# Designing a nanobody against a bacterial cupin-domain protein

The target, a bacterial cupin domain-containing protein, shown here as one chain: MSTTRIFSSSNFLQPTTEGEPIRSVVTESKDATVVAWIVNSGQEIPAHFHPYGQDTWTILSGQGEYYLDAAGTRTAIASGDVVVAPIGCVHGVVNDGDEPLIFISVVSPAEAGYQRIASEDAYHFACK

The starting binder, a nanobody (VHH) of 120 residues: QVQLQESGGGLVQAGGSLRLSCAASGSTPRFFFMGWYRQAPGKEREQVAGIMIGGSTFYADSVKGRFTISRDNDTVYLQMNSLKPEDTAVYYCAAAAPDPDDPYGDKRYWGQGTQVTVSS

The predicted pose of the binder on its target:
Amino acid sequence: MSTTRIFSSSNFLQPTTEGEPIRSVVTESKDATVVAWIVNSGQEIPAHFHPYGQDTWTILSGQGEYYLDAAGTRTAIASGDVVVAPIGCVHGVVNDGDEPLIFISVVSPAEAGYQRIASEDAYHFACK
Amino acid sequence: QVQLQESGGGLVQAGGSLRLSCAASGSTPRFFFMGWYRQAPGKEREQVAGIMIGGSTFYADSVKGRFTISRDNDTVYLQMNSLKPEDTAVYYCAAAAPDPDDPYGDKRYWGQGTQVTVSS
Repeated sequence: MSTTRIFSSSNFLQPTTEGEPIRSVVTESKDATVVAWIVNSGQEIPAHFHPYGQDTWTILSGQGEYYLDAAGTRTAIASGDVVVAPIGCVHGVVNDGDEPLIFISVVSPAEAGYQRIASEDAYHFACK
Repeated sequence: QVQLQESGGGLVQAGGSLRLSCAASGSTPRFFFMGWYRQAPGKEREQVAGIMIGGSTFYADSVKGRFTISRDNDTVYLQMNSLKPEDTAVYYCAAAAPDPDDPYGDKRYWGQGTQVTVSS
């Protein structure tokens, strides 16, 4: 069977059904996982990091407050931005606007790991 | 089944130096974090230093410029210079790896601790 290499993002942006962000895998290989995200108004992707890889977001529409650390430092992101969390860098987002925040995430490599920031015993480290 | 073992603690005069070592043994996972914590009597445990698999480091403000963390595979070191009486504590080695039973969590490993006593 041949592998498709062209994907329409609209096929991966399902209507919202609950109060949590919607995550849809577009494609995956050992080298990367490509994911479409919908973060509706008032929703959050909590602060986290990838211990073995990078997470790159391309913002397709909407806006949000992107987390730069676990201490509450944030910066605005909007349609057209490319946002990069290098290996080990804390990131996340809250949508404090009125419209859906929609973006494509590329996590590379696919086996990048995922660690939430624990409230009791946080690891303190500098993002490079 | 994973054991972390500290060494290098002891009694030292203020202004002196000590070098702590911690080696992991057993069926060690791929630790993405290794670090040092300390606890003085009656106080909460605090992180002194940390090092990530990618090389990023952390130091508590109270030790910055005096302590240096380094790592060689599953062995982590803490070089402690210009020691002060307030550095007196039990020092614990710690490590973290992905939790095989929780895809979003980590599993933490702790050593038994080594006493560091700095006399004035």

Both chains are numbered sequentially from their first residue, so the nanobody numbers do not follow an antibody scheme. Cupins are a large family built around a compact beta-barrel fold.

The site is mostly loops on the target's surface. One stretch offers F49, P51 and Y52, another I87 and G88, and a third runs from Y114 to A126. That last stretch mixes characters: Y114, Q115 and R116 come first, then a short helical piece with the acids E120 and D121, then Y123, H124, F125 and A126. A binder here meets aromatic surface, exposed backbone, one positive charge and a pair of negative ones.

The structures are models, and every effect on binding reported below rests on a computed interface score rather than a laboratory measurement.

## CDR2 and the tip of CDR3

What happens when M52, in the binder's CDR2, becomes leucine (M52L)? The predicted effect is negative, and the starting design stays the running best. Both side chains are hydrophobic and similar in size. Neither version has a reliably modelled placement on the target, so there are no contacts from which to explain the drop.

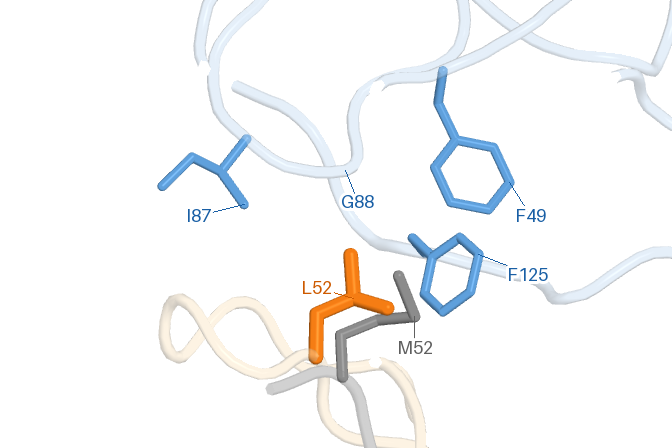
M52L in the binder, with the old side chain in gray, the new one in orange and the target's F49, I87, G88 and F125 in blue. Only one of the repeated predictions is pictured each time, with dashes for its possible hydrogen bonds; a bond that most other predictions lack is treated as absent in the text.

Can the tip of CDR3 do without its large aromatic side chain at Y104 (Y104G)? The predicted effect is strongly positive, and this variant becomes the running best. The starting design had no dependable placement. Now the backbone of G104 hydrogen-bonds to the target's Q115 and also pairs with the backbone of R116. A likely reason is size: with no side chain at 104, the loop can bring its backbone close to the target.

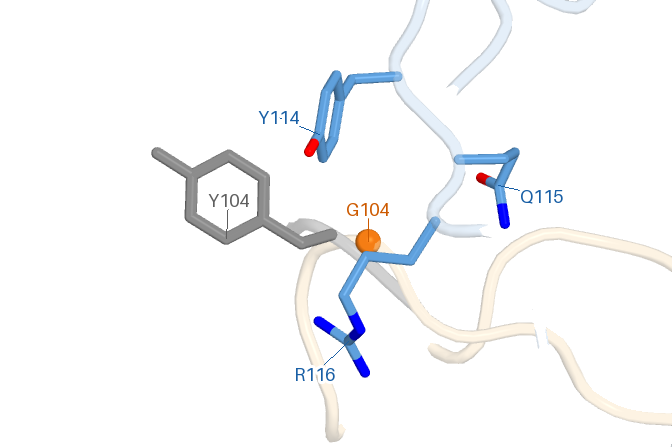
Y104G in the binder, beside the target's Y114, Q115 and R116.

Does CDR2 need the aromatic ring of F58, or will a methyl group do (F58A)? The predicted effect is close to neutral, so the running best is unchanged. F58 rests against the target's H124, while A58 sits against F125 instead. Nearby, M52 loses its contact with G88. The small side chain still finds a hydrophobic neighbor, which may be why so little changes.

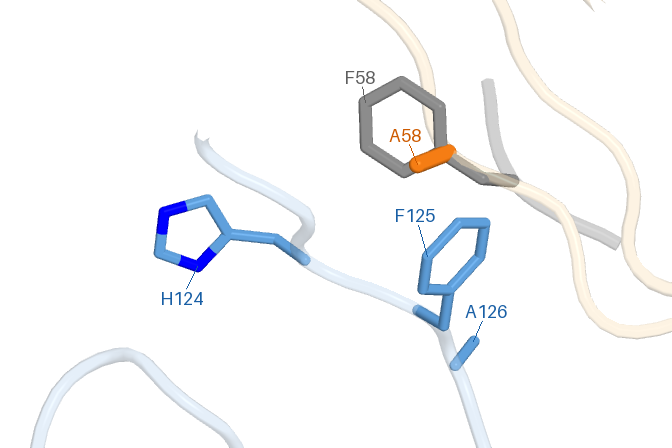
F58A in the binder, near the target's H124, F125 and A126.

## Position 104 with its neighbors in all three loops

What if CDR1, CDR2 and CDR3 change together, through R30K/F33Y/G54N/G104Y? The predicted effect is strongly negative, and the running best stays in place. Three of the new residues look comfortable: K30 keeps its backbone hydrogen bond and its contact with the target's Y52, Y33 touches F125 as well as Y123, and N54 hydrogen-bonds to the backbone of I87. The losses are in CDR3. Y104 lies against Y114 and keeps the backbone pairing with R116, but the bond to Q115 is gone, as are the D102 salt bridge and the P103 backbone hydrogen bond to R116. The bulk of Y104 may push the loop away, though the grouped changes cannot prove it.

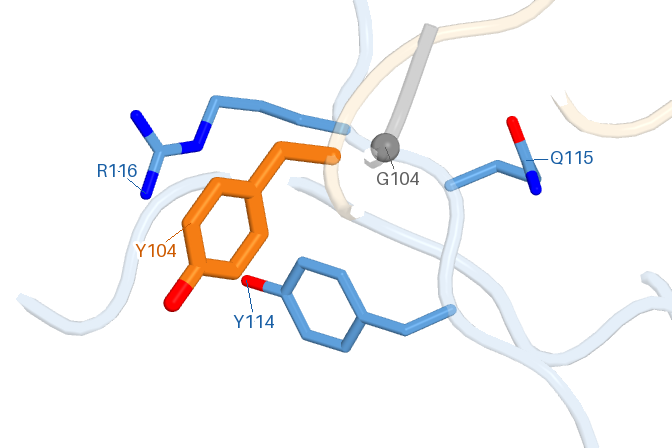
G104Y in the binder, beside the target's Y114, Q115 and R116.

How does a different set, R30I/F58Y/P103M/G104K, fare? The predicted effect is strongly negative, and this variant is not carried forward. In the running best, R30 meets Y52, F58 meets H124, and the backbones of P103 and G104 hydrogen-bond to the target at R116 and Q115. With all four changes, the model no longer settles on a placement, so none of these contacts can be relied on. Lysine at 104 would bring a positive charge towards the target's R116, a plausible source of trouble, but no single change can be singled out.

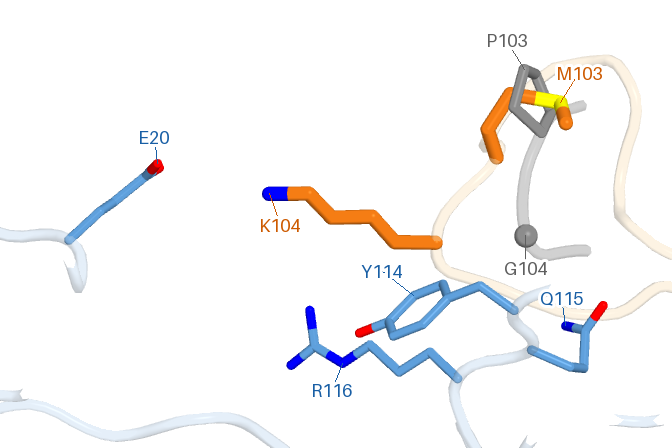
G104K and P103M in the binder, with the target's E20, Y114, Q115 and R116.

Does tyrosine at 104 do better in other company, as F33Y/G54N/T57A/G104Y? The predicted effect is negative, and the running best holds. Y33 gains a hydrogen bond to the backbone of the target's A122, and N54 rests against I87, which G54 only grazed. T57 had light contact with F125 and A126, and A57 has none that lasts. Y104 lies over Y114 and R116 and keeps the backbone pairing with R116, yet once more the bond to Q115 disappears. F32 also loses its contact with Q115. The added side-chain contacts do not seem to make up for these losses, although the changes cannot be separated.

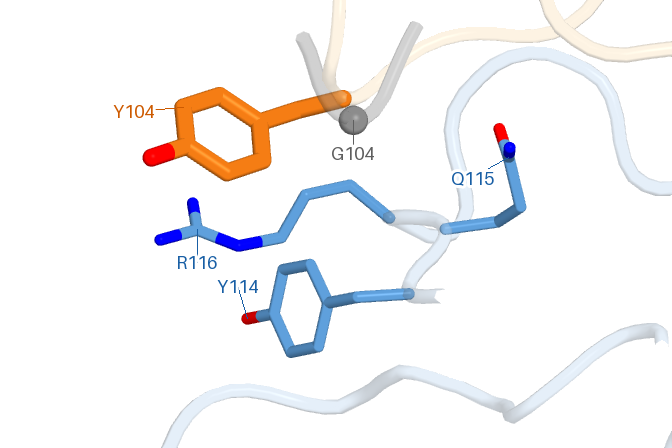
G104Y in the binder, beside the target's Y114, Q115 and R116.

What does a side chain at 104 do on its own, when the glycine becomes arginine (G104R)? The predicted effect is negative, and glycine stays. R104 lies against the target's Y114 and keeps the backbone pairing with R116, but the hydrogen bond to Q115 is lost. The backbone of P103 now bonds to Q115 rather than R116, so the loop has shifted slightly. Here the change stands alone, and both the bulk of arginine and its positive charge near R116 could count against it.

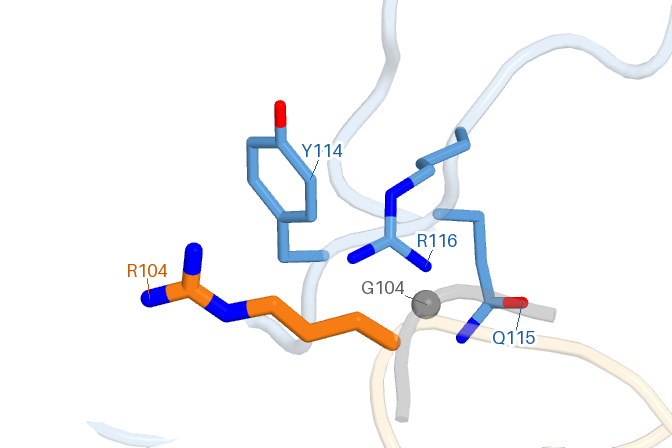
G104R in the binder, beside the target's Y114, Q115 and R116.

## The acidic helix and the aromatic patch

D106, in CDR3, sits close to the target's D121, which carries the same negative charge; does tyrosine suit the spot better (D106Y)? The predicted effect is roughly neutral, and D106 stays in the running best. D106 hydrogen-bonds to Y123. Y106 gives that up, but hydrogen-bonds to D121 and lies against it. Elsewhere, F33 loses Y123 and M52 loses G88, while framework residue Q47 gains H124. Relief from the like charges may be offset by the contacts lost.

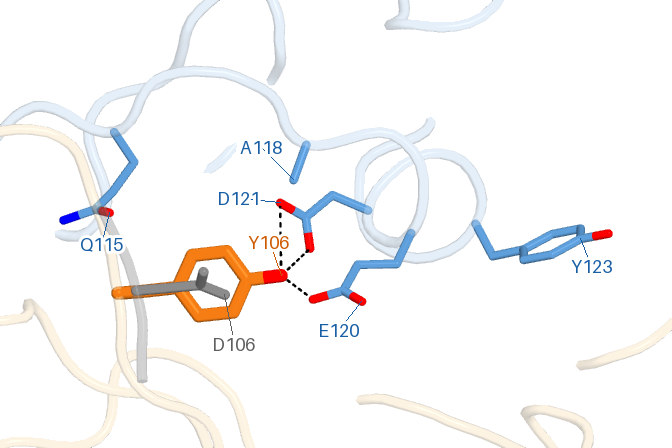
D106Y in the binder, among the target's Q115, A118, E120, D121 and Y123.

What becomes of the interface with F32V/P103V/G105R/R108M, one change in CDR1 and three in CDR3? The predicted effect is strongly negative, and the running best is kept. F32 is a broad aromatic contact, touching the target's F49, P51, Y52, Q115 and Y123. P103 and G105 supply backbone hydrogen bonds to R116 and Q115, and R108 forms a salt bridge with D121. After the changes, no dependable placement remains. Valine is smaller than phenylalanine, and methionine cannot form a salt bridge, so both losses are plausible contributors, but the blame stays shared.

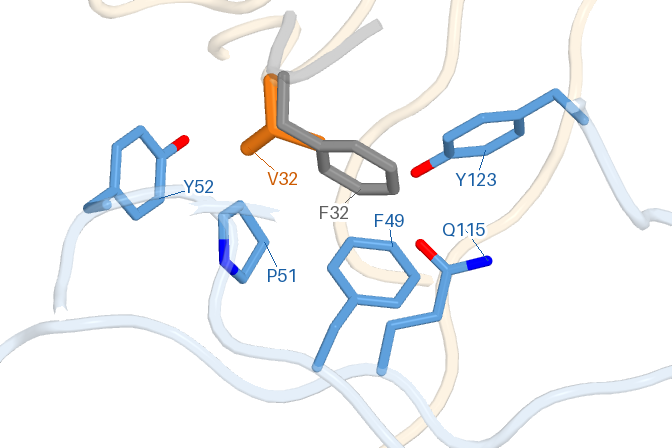
F32V in the binder, facing the target's F49, P51, Y52, Q115 and Y123.

Can S56, at the edge of CDR2, use a larger aromatic side chain (S56Y)? The predicted effect is about neutral, and serine remains. S56 only brushes the target's F125, A126 and C127. Y56 reaches further, resting against I87, C89 and C127, while M52 loses its contact with G88. The new surface contact may simply be balanced by that loss.

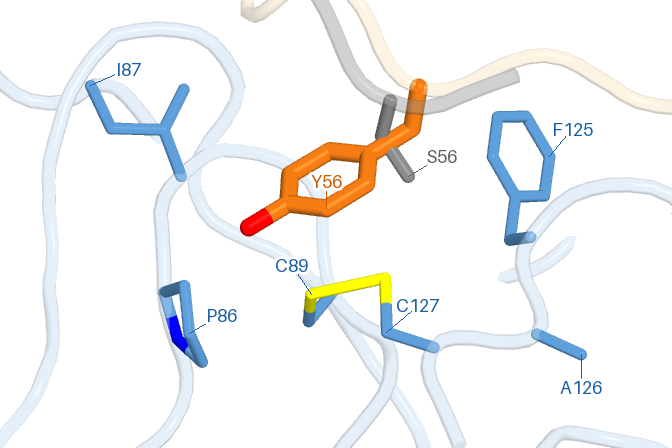
S56Y in the binder, near the target's P86, I87, C89, F125, A126 and C127.

Is the aromatic ring of F33, in CDR1, needed against the target's Y123 (F33V)? The predicted effect is negligible, and the phenylalanine stays. V33 still touches Y123, so a smaller hydrophobic side chain appears to be enough here.

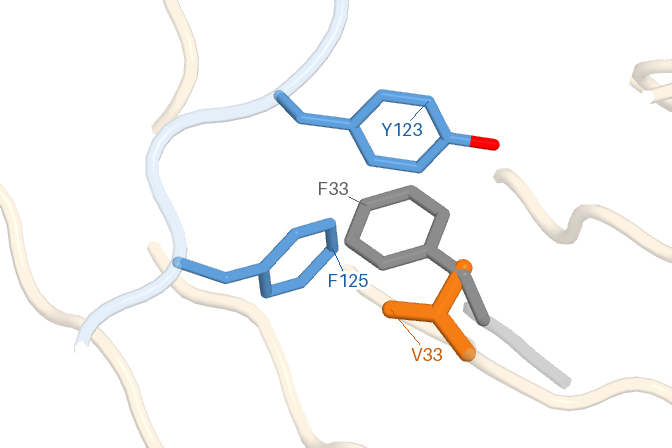
F33V in the binder, beside the target's Y123 and F125.

What if the same residue becomes small and polar (F33S)? Again the predicted effect is near zero, and the running best does not move. S33 also keeps its contact with Y123. With valine and serine behaving alike, this position seems to depend little on either size or greasiness.

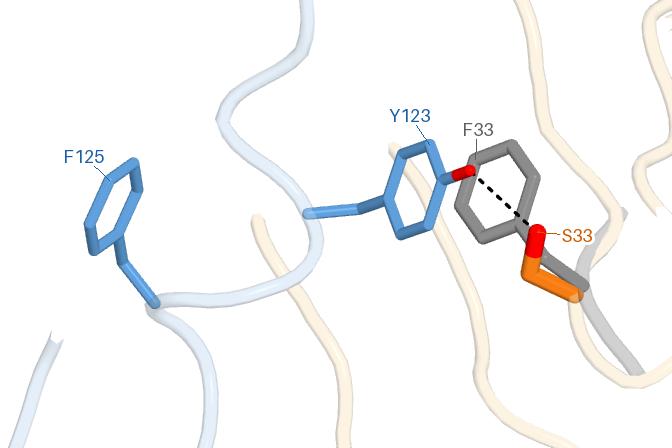
F33S in the binder, beside the target's Y123 and F125.

## Position 106 opposite E120 and D121

Back at D106, what does a small, uncharged, polar residue do (D106T)? The predicted effect is positive, and this variant becomes the running best. The like charge near the target's D121 is gone, and so is the hydrogen bond to Y123; T106 hydrogen-bonds to Q115 instead. M52 loses G88 again. Removing the repulsion probably helps, but D106Y removes it too without a gain, so the compact fit and the new bond to Q115 may also matter.

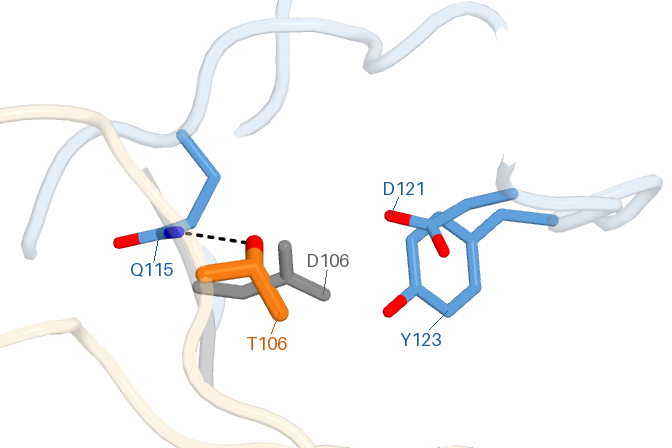
D106T in the binder, near the target's Q115, D121 and Y123.

Can position 106 go further and carry a positive charge, in the combination F33L/M52L/F58A/T106R? The predicted effect is positive, and this variant is the new running best. R106 forms salt bridges with the target's E120 and D121, hydrogen-bonds to Q115 and to the backbone of R116, and lies along A118 and E120. Opposite charges make this the most evident source of the gain. The other changes are quieter: L33 keeps F125 but gives up Y123, L52 touches G88 and F125, and A58 touches Y123 and F125. R108 loses its salt bridge with D121. Because the four arrive together, the credit cannot be assigned to R106 alone.

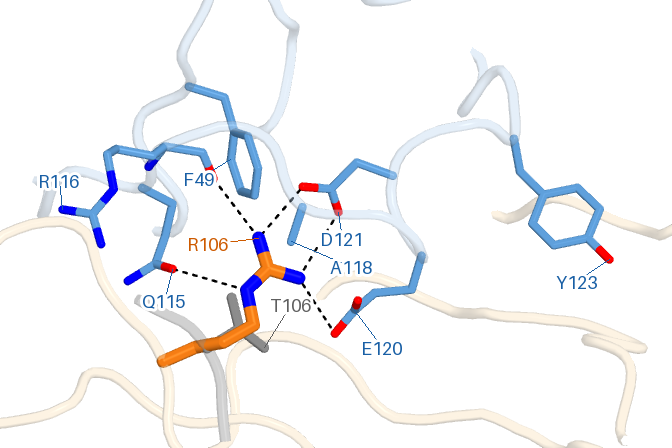
T106R in the binder, among the target's F49, Q115, R116, A118, E120, D121 and Y123.

## The rim of CDR2 and the core of CDR3

Does Y59, at the end of CDR2, matter enough to notice a switch to an acid (Y59D)? The predicted effect is essentially nil, and the tyrosine stays. Y59 has only a fleeting contact with the target's Y123, and D59 has no lasting one. A residue this far out has little to lose.

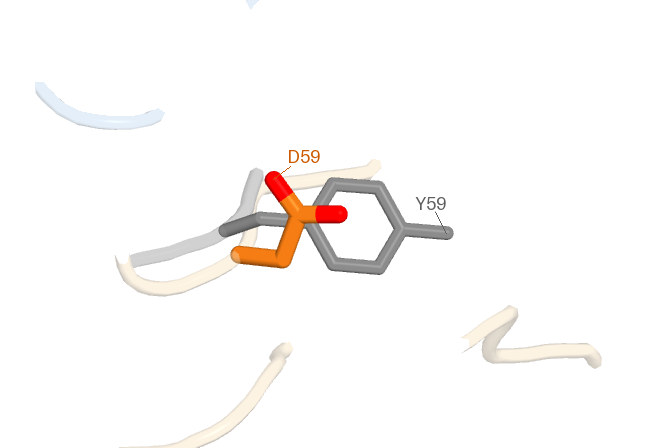
Y59D in the binder, where no target residue is close enough to be drawn.

L52 is now in place in CDR2; would the shorter valine serve as well (L52V)? The predicted effect is negative, and leucine stays. L52 touches the target's G88 and F125, whereas V52 holds no steady contact, and neighboring S56 loses F125 too. The shorter side chain probably falls short of this hydrophobic surface.

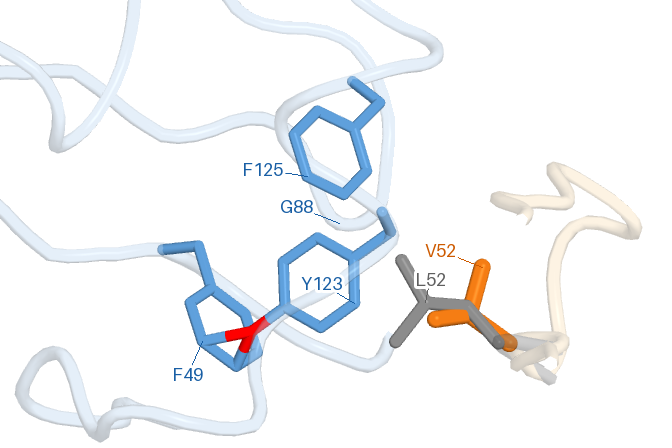
L52V in the binder, near the target's F49, G88, Y123 and F125.

Next to G104, can G105 accept a hydrophobic side chain (G105L)? The predicted effect is strongly negative, and the running best stands. The contacts do not foretell so large a drop: L105 keeps the backbone hydrogen bond to the target's Q115 and adds contact with R116, and T57 gains a backbone pairing with A126. The one loss is the backbone bond from P103 to R116, which moves to Q115. The added bulk may strain the loop, but that is a guess.

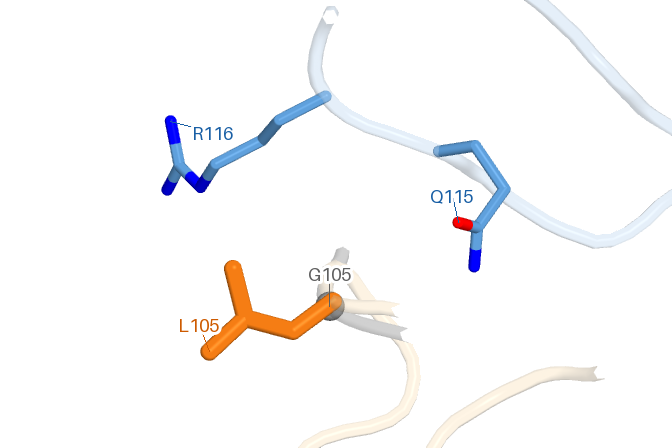
G105L in the binder, beside the target's Q115 and R116.

What if CDR1, CDR2 and the charged part of CDR3 all change, through L33W/A58L/R106P/R108N? The predicted effect is strongly negative, and this variant is set aside. The whole binder shifts on the target. P106 touches Q115 and Y123 but cannot replace the salt bridges of R106 with E120 and D121, and N108 gives up the salt bridge of R108 with E120. W33 only skims H124, and L58 moves to A126. Losing two positive charges opposite two acids is a reasonable explanation, though the changes are not separated.

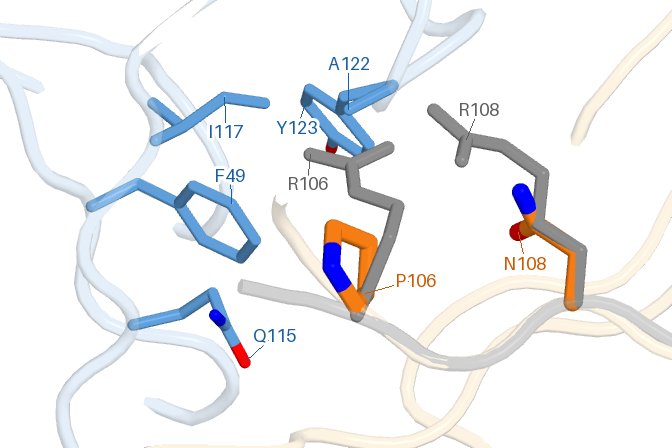
R106P and R108N in the binder, with the old binder laid onto the new pose and the target's F49, Q115, I117, A122 and Y123 drawn.

## The assembled interface

The best design overall is the variant that brought in R106 along with L33, L52 and A58, on top of the earlier G104. Its predicted binding is far better than that of the start, and its placement is modelled with confidence.

The final binder sequence: QVQLQESGGGLVQAGGSLRLSCAASGSTPRFFLMGWYRQAPGKEREQVAGILIGGSTAYADSVKGRFTISRDNDTVYLQMNSLKPEDTAVYYCAAAAPDPDDPGGRKRYWGQGTQVTVSS

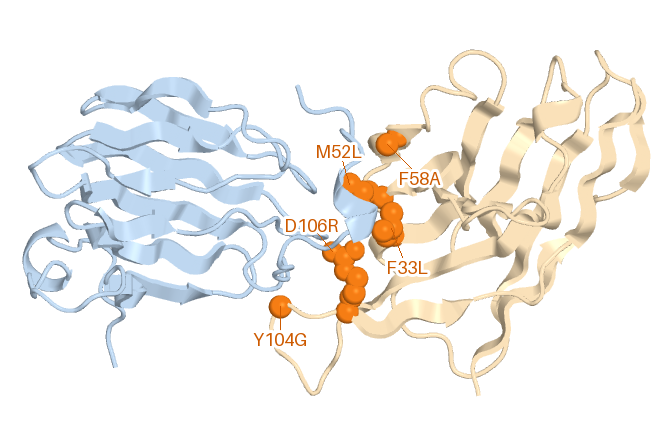
The whole final complex, with the target in pale blue, the binder in pale orange and the side chains that differ from the start as orange spheres.

## What this target wants from a binder

The predictions favor a CDR3 that approaches the target's Q115 and R116 through its backbone. Position 104 is best left as glycine: arginine alone, and tyrosine or lysine in groups, all score worse. Position 105 also favors glycine, since leucine alone is strongly negative, even though its contacts do not fully show why.

Opposite E120 and D121, the predictions favor positive charge. Arginine at 106 makes the richest contacts, though it arrived with other changes; threonine is a supported step up from aspartate, and tyrosine is no better than the aspartate. R108 adds a second salt bridge, and its replacements appear only in losing groups. An acid facing this helix is best avoided.

Around the aromatic and hydrophobic surface, position 52 favors leucine over valine in the final setting, although leucine scored worse than methionine in the starting design. F32 covers F49, P51, Y52 and Q115, so a large aromatic looks right there, but its loss was never tested alone. Likewise, R30 meets Y52, and only grouped changes touch it.

Other positions leave room. Position 33 accepts valine or serine, position 58 accepts alanine, and S56 and Y59 can change with little predicted effect. For this target, the predictions favor a slim CDR3 tip, positive charge facing the acids and a well-fitted hydrophobic residue at 52, over extra bulk wherever it happens to find a contact.